Mutating a helical minibinder against At4g10300

The binder covered a surface of the plant protein At4g10300 made mainly of beta strands and their connecting loops, where aromatic side chains lay beside prolines, charged residues and exposed backbone. All structures and binding outcomes described here were computed, and none was measured.

Target sequence: MGCIGVVNVTSINPYLTRRSNKPYNSRRPSSMAAAIRAESTEKLGITIEKNPPESKLTQLGVRSWPKWGCPPSKFPWTYSAKETCYLLQGKVKVYPNGSDEGVEIEAGDFVVFPKGMSCTWDVSVAVDKHYQFE

Starting binder, 69 residues: QSLEEEFANLSPAERRAVVRRMKRRIRRLAREGRISPAMARMFEAFAEFNARRSAKLLLNYVKMFRRQV

Backbone model:
């Protein structure tokens, strides 16, 4: 699963009815700015911090989270819960449904996917990651 | 007995048996039209990928697959 999303077996159409691609409200920068000082960016609802410090990983217990991996592949996915993950290996472009733009994710990225997002994962380098659902 | 305990010491042969069972279920879902042929191939490849790497990765994949089907 690397964010699981075991492909929902009814995915042909049900995914299309869950539309949570609306941009996050970035109009509350004071609180978010204080919380994400370390080079986090947000694109299409996905938050990425590149190469977070090891102290952060230790504090959150990231390296104790369950691991997941997949080979190069392309598959649809729906996040039934907010997922946080940290890629040890991989290169992926994630396309939220309804968007022609993708978000690139690679080894060293600490990534948050919002609850309710449906997307397509386009994996060009095999993934190995830690993940946690909320 | 928990899944973690059941998977803790699976030999490579036992992991292959788990993959064979998963493939049978994946193929059944495809025959029933619940997943596409391309999706079925992906699910099978993921099972093999994780099983070759470790029992723990296969366990994590099994949990994910069961949640979705």
């Amino acid at each position: 699963m690397g964010c699981i999303g075991v492909v929902n077996v009814t995915s042909i159409n049900p995914y299309l009815t869950r539309r949570s691609n609306k941009p996050y409200n970035s109009r509350r920068p004071s609180s978010m700015a204080a919380a994400i000082r370390a080079e986090s960016t947000e694109k299409l609802g996905i938050t990425i911090e590149k190469n977070p410090p090891e102290s952060k990983l230790t504090q959150l217990g990231v390296r104790s989270w369950p691991k997941w991996g997949c080979p190069p592949s392309k598959f649809p996915w729906t996040y039934s819960a907010k997922e946080t993950c940290y890629l040890l290996q991989g290169k992926v472009k994630v396309y939220p449904n309804g968007s022609d733009e993708g978000v690139e994710i690679e080894a060293g990225d600490f990534v948050v996917f919002p609850k309710g997002m449906s997307c397509t994962w386009d994996v060009s380098v095999a993934v190995d990651k830690h993940y946690q659902f909320e | 007995q928990s899944l973690e305990e059941e998977f803790a010491n699976l030999s490579p042969a036992e992991r292959r048996a788990v993959v064979r069972r998963m493939k049978r279920r994946i193929r059944r879902l495809a025959r029933e039209g619940r997943i596409s042929p391309a999706m079925a191939r992906m699910f099978e490849a993921f099972a093999e990928f994780n099983a070759r790497r470790s029992a723990k990765l296969l366990l994590n994949y099994v949990k994910m697959f069961r949640r979705q089907v």

The binder met this surface with its third and fourth helices. Each variant was built on the best design so far, called the template, and compared with it.

The first variant, Y61M, replaced a helix 4 tyrosine that only grazed target M1 and W68. Predicted affinity rose, and the variant became the template. M61 packed against W68 and the binder shifted, bringing its M64 onto target Y131 and its R67 onto target F133, while its R53 lost a salt bridge to target D128. The flexible methionine probably let the helix settle better.

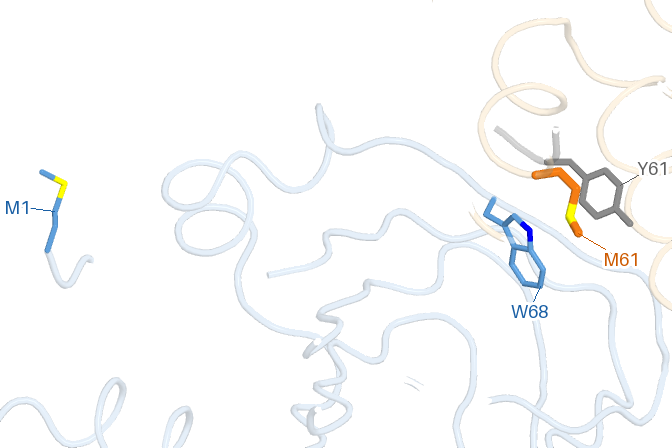
Y61M beside target M1 and W68, with the old side chain gray, the new one orange and target residues blue. Here and below, any dashes link polar atoms that lie close in one sampled model; some don't hold up in repeat predictions, and the text doesn't count them.

In helix 3, F46L changed a phenylalanine lying against target W68, C70, P71 and F75. The variant was inferior by the score. Leucine kept W68 and C70 but lost P71 and F75, suggesting that it was too short to span this hydrophobic patch.

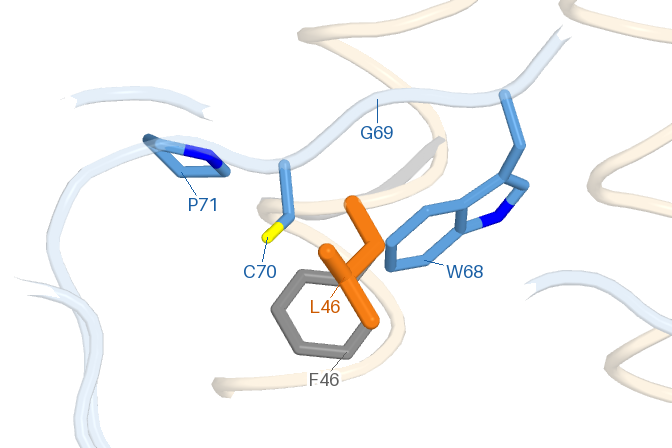
F46L near target W68, C70 and P71, with the old binder laid onto the new pose.

Q68L replaced a helix 4 glutamine that touched target W77 and T78 and hydrogen bonded to the T78 backbone. Predicted affinity fell. The variant could not be placed reliably on the target, but leucine cannot make that hydrogen bond, which may have secured the end of the helix.

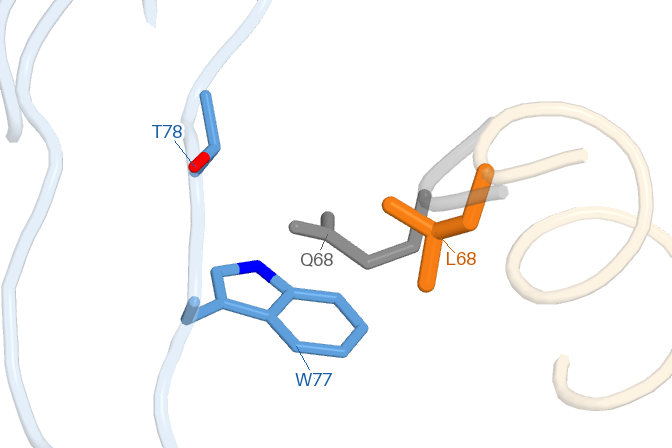
Q68L laid onto the template's pose, beside target W77 and T78.

F49L+R53F+R67V spanned both helices. Binder F49 had rested on target G69, C70 and P71, R53 had brushed V127 and D128, and R67 had contacted F133. The combination was predicted to diminish binding greatly, and no dependable binding mode emerged. Lost packing or the removal of two positive charges could be responsible, and no single mutation can be blamed.

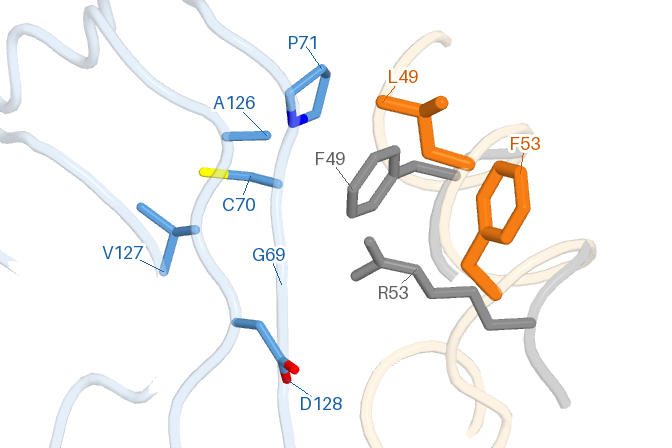
F49L and R53F laid onto the template's pose, near target G69 to P71 and A126 to D128.

F46Q put an amide in place of the ring that contacted target W68, C70, P71 and F75. Predicted affinity fell sharply, and the binder's placement became uncertain. A polar group is costly to bury without hydrogen bond partners, which this patch probably could not supply.

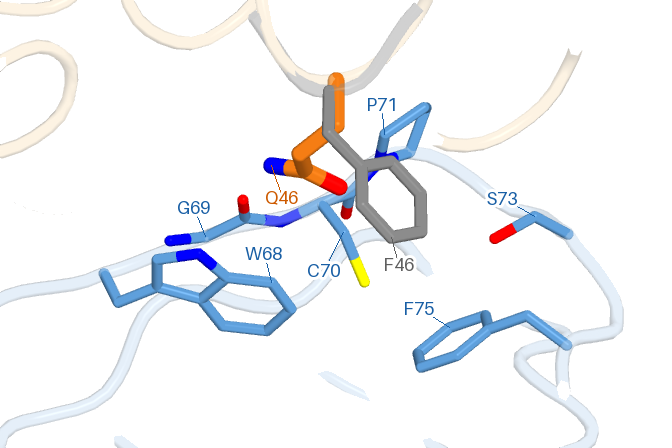
F46Q laid onto the template's pose, among target W68, C70, P71 and F75.

F49V changed only the phenylalanine covering target G69, C70 and P71. By the score it was far inferior, and its contacts could not be modelled with confidence. Valine is short and branches close to the backbone, so it probably failed to reach this stretch and may also have weakened helix 3.

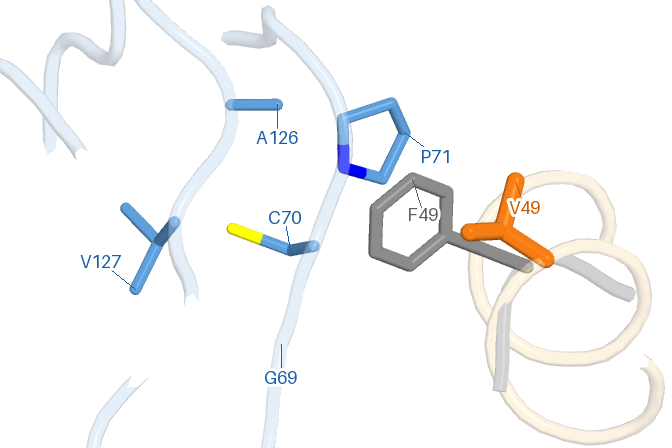
F49V laid onto the template's pose, facing target G69, C70 and P71.

F46Q+F49W+M64W altered both phenylalanines over target C70 and P71, along with a methionine touching target W68, W77 and Y131. A large fall in predicted affinity followed, with no trustworthy pose. Since F46Q alone had also caused a large fall, the result says little about either new tryptophan.

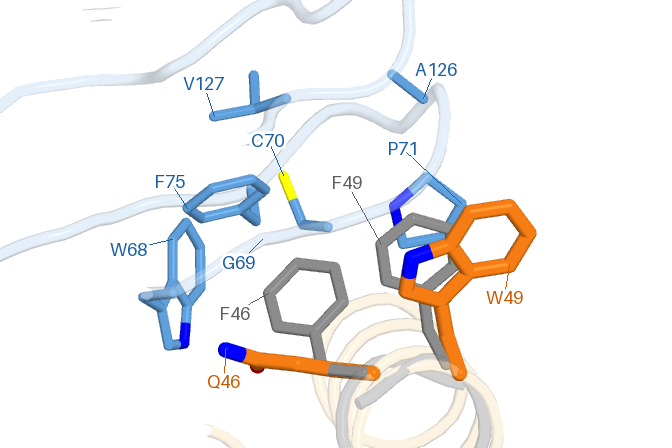
F46Q and F49W laid onto the template's pose, near target W68, P71, F75 and A126.

L57Y replaced a helix 4 leucine that leaned on target K67. It was predicted to boost binding greatly and joined Y61M in the template. The tyrosine packed against target K67, W68 and D128 and hydrogen bonded to K67 and D128, while binder R53 gained a hydrogen bond to the target V127 backbone. A ring tipped with a hydroxyl seems well suited to this site, where nonpolar surface meets charged groups.

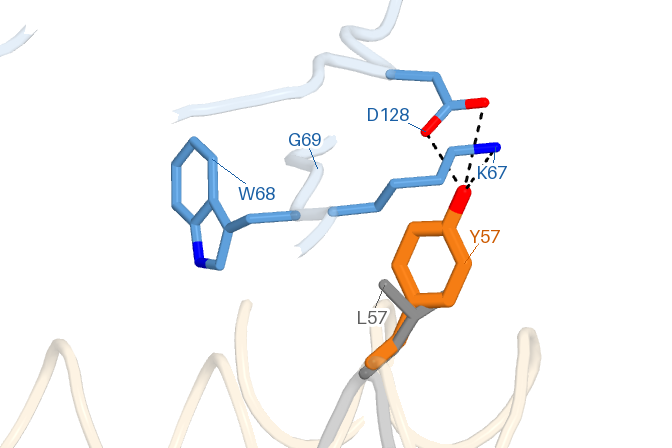
L57Y with target K67, W68, G69 and D128.

A38E+M42A+F46M ran along helix 3, where A38 had no lasting contact, M42 touched target F75, and F46 lay on target W68, C70, P71 and F75. The variant was superior by the score, and all three mutations were carried forward. E38 reached target F75 and P76, A42 kept F75, and M46 lay against W68, F75 and W77. Binder M39 also gained F75 and W77, although R53 lost its bond to target V127. Unlike leucine at position 46, methionine retained F75, perhaps through its longer reach, but the credit belongs to the set.

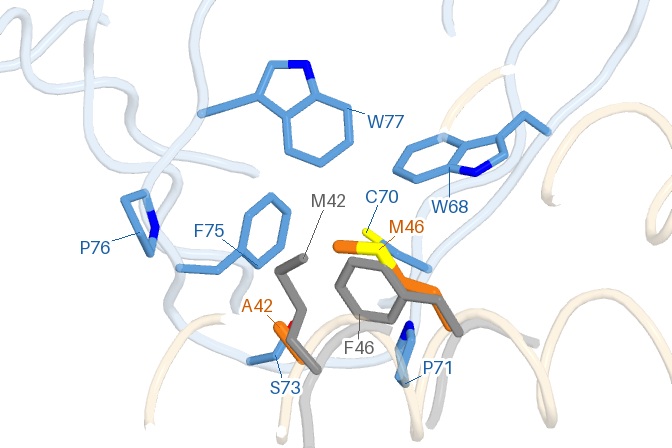
F46M and M42A near target W68, C70, P71, F75 and W77.

E38K reversed the charge of the binder residue resting on target F75 and P76. Predicted affinity was essentially unchanged, and the template kept E38. The pose shifted and the lysine only skimmed target K74, so neither the glutamate's charge nor its packing appeared essential.

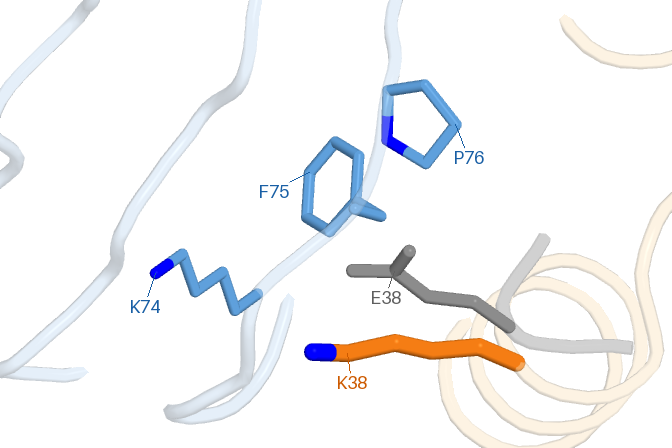
E38K beside target K74, F75 and P76.

In helix 4, N60D changed an asparagine that hydrogen bonded to the target K67 backbone and touched Y131. Predicted affinity fell steeply. Aspartate still bonded to the K67 backbone, touched target P66 and made a backbone hydrogen bond with Y131. Binder N50 gained packing on target G69, while M61 lost target W68. These contacts hardly explain so large a loss, though partly burying a negative charge might.

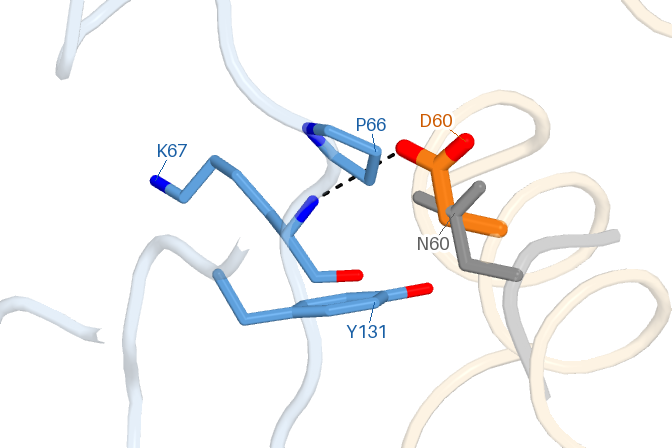
N60D with target P66, K67 and Y131.

S36P altered a binder loop serine in glancing contact with target P76. The score stayed about level, and the mutation was not kept. Proline touched P76 just as lightly. Binder M46 gained target C70, while M39 and R53 lost packing on target F75 and D128 respectively, changes that apparently mattered little overall.

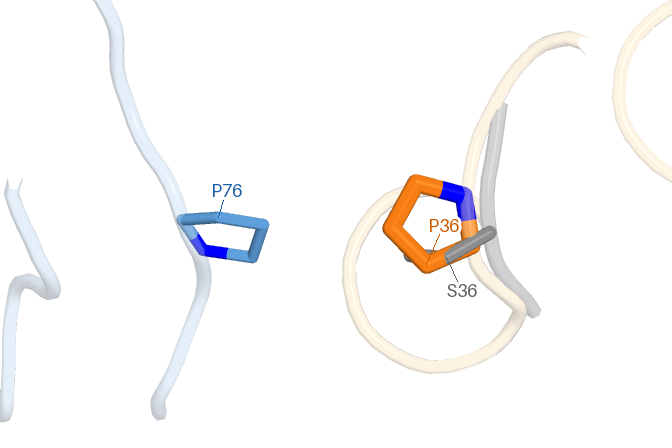
S36P next to target P76.

S36P+F49M+R66L combined that loop mutation with changes to F49, then on target G69, C70, P71 and A126, and R66, which had no stable contact. Predicted binding was about the same, so the template stood. P36 packed against target P76, L66 stayed free, and M49 held G69, C70 and P71 without A126. Binder M46 and N50 gained packing on target C70 and G69, and M39 lost target F75. Methionine seemingly had the reach that valine lacked.

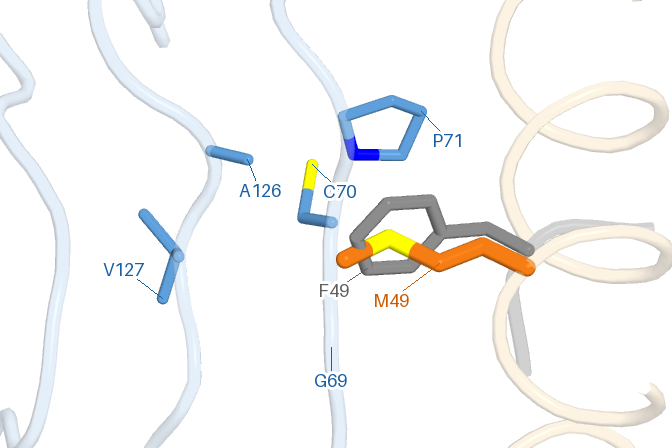
F49M facing target G69, C70, P71 and A126.

A55P changed an alanine early in helix 4 that made no steady contact with the target. Predicted affinity hardly moved, and alanine was retained. Proline also stayed off the interface, though binder E38 picked up target K74. Helices often tolerate proline in their first turn, which may explain the result.

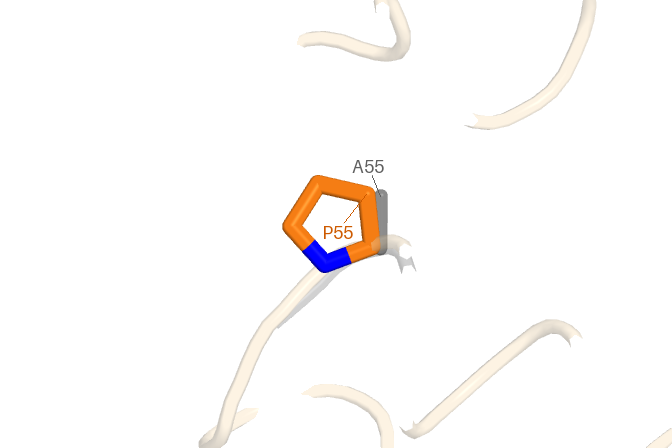
A55P, with no target residue close enough to be drawn.

P12L+M39Q+F49M changed a helix 2 proline outside the interface, the methionine on target F75, P76 and W77, and the phenylalanine on target G69, C70, P71 and A126. The variant was comparable by the score and was not adopted. L12 made no contact, and M49 again kept all but A126, with the same gains at binder M46 and N50. Q39 held only P76 but hydrogen bonded to its backbone, possibly offsetting the lost aromatic contacts.

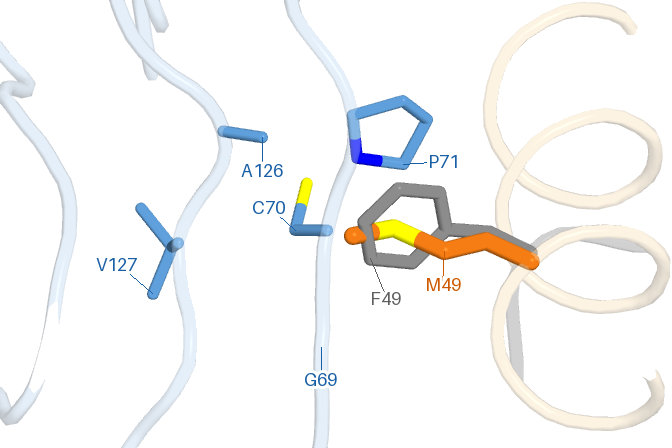
F49M near target G69, C70, P71, A126 and V127.

M39Q+Y57E+M61V again replaced the methionine on target F75, P76 and W77, together with the tyrosine bridging target K67 and D128 and the methionine on target W68. The set was predicted to diminish binding. Q39 touched only P76, E57 touched K67 without either of the tyrosine's hydrogen bonds, and V61 scarcely reached W68. Binder A45 and N50 gained packing on target P71 and G69, but R53 came near the like charge of target K67. Because M39Q had been tolerated in another combination, positions 57 and 61 are the likelier causes, though their effects cannot be separated.

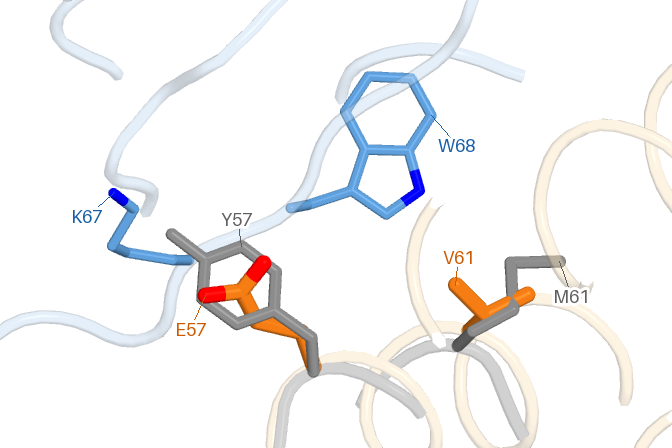
Y57E and M61V beside target K67 and W68, with the old binder laid onto the new pose.

The best design carried A38E+M42A+F46M+L57Y+Y61M. It was far superior to the start by the score, and its interface was predicted with confidence.

Final binder: QSLEEEFANLSPAERRAVVRRMKRRIRRLAREGRISPEMARAFEAMAEFNARRSAKYLLNMVKMFRRQV

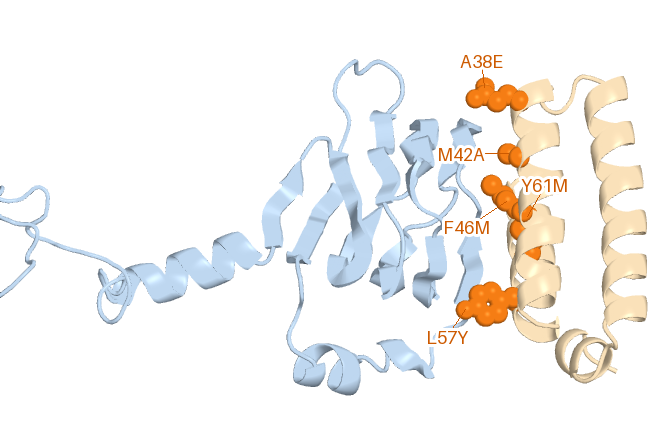
The final complex, with the target pale blue, the binder pale orange and side chains that differ from the start as orange spheres.

Against this target, the predictions favor long hydrophobic side chains over the aromatic surface of W68, F75, W77 and Y131, supplied here by binder methionines 39, 46, 61 and 64. Binder position 49 is best served by phenylalanine, or apparently methionine, covering target G69 to P71. Around this core they favor neutral hydrogen bonding groups: above all tyrosine at binder position 57, between target K67 and D128, along with asparagine at 60 and glutamine at 68 against the target backbone.

Binder positions 36, 38 and 55 appear more permissive. The predictions argue against leucine or glutamine at 46, valine at 49, aspartate at 60 and leucine at 68, and, less directly, against exchanging Y57 and M61 for glutamate and valine.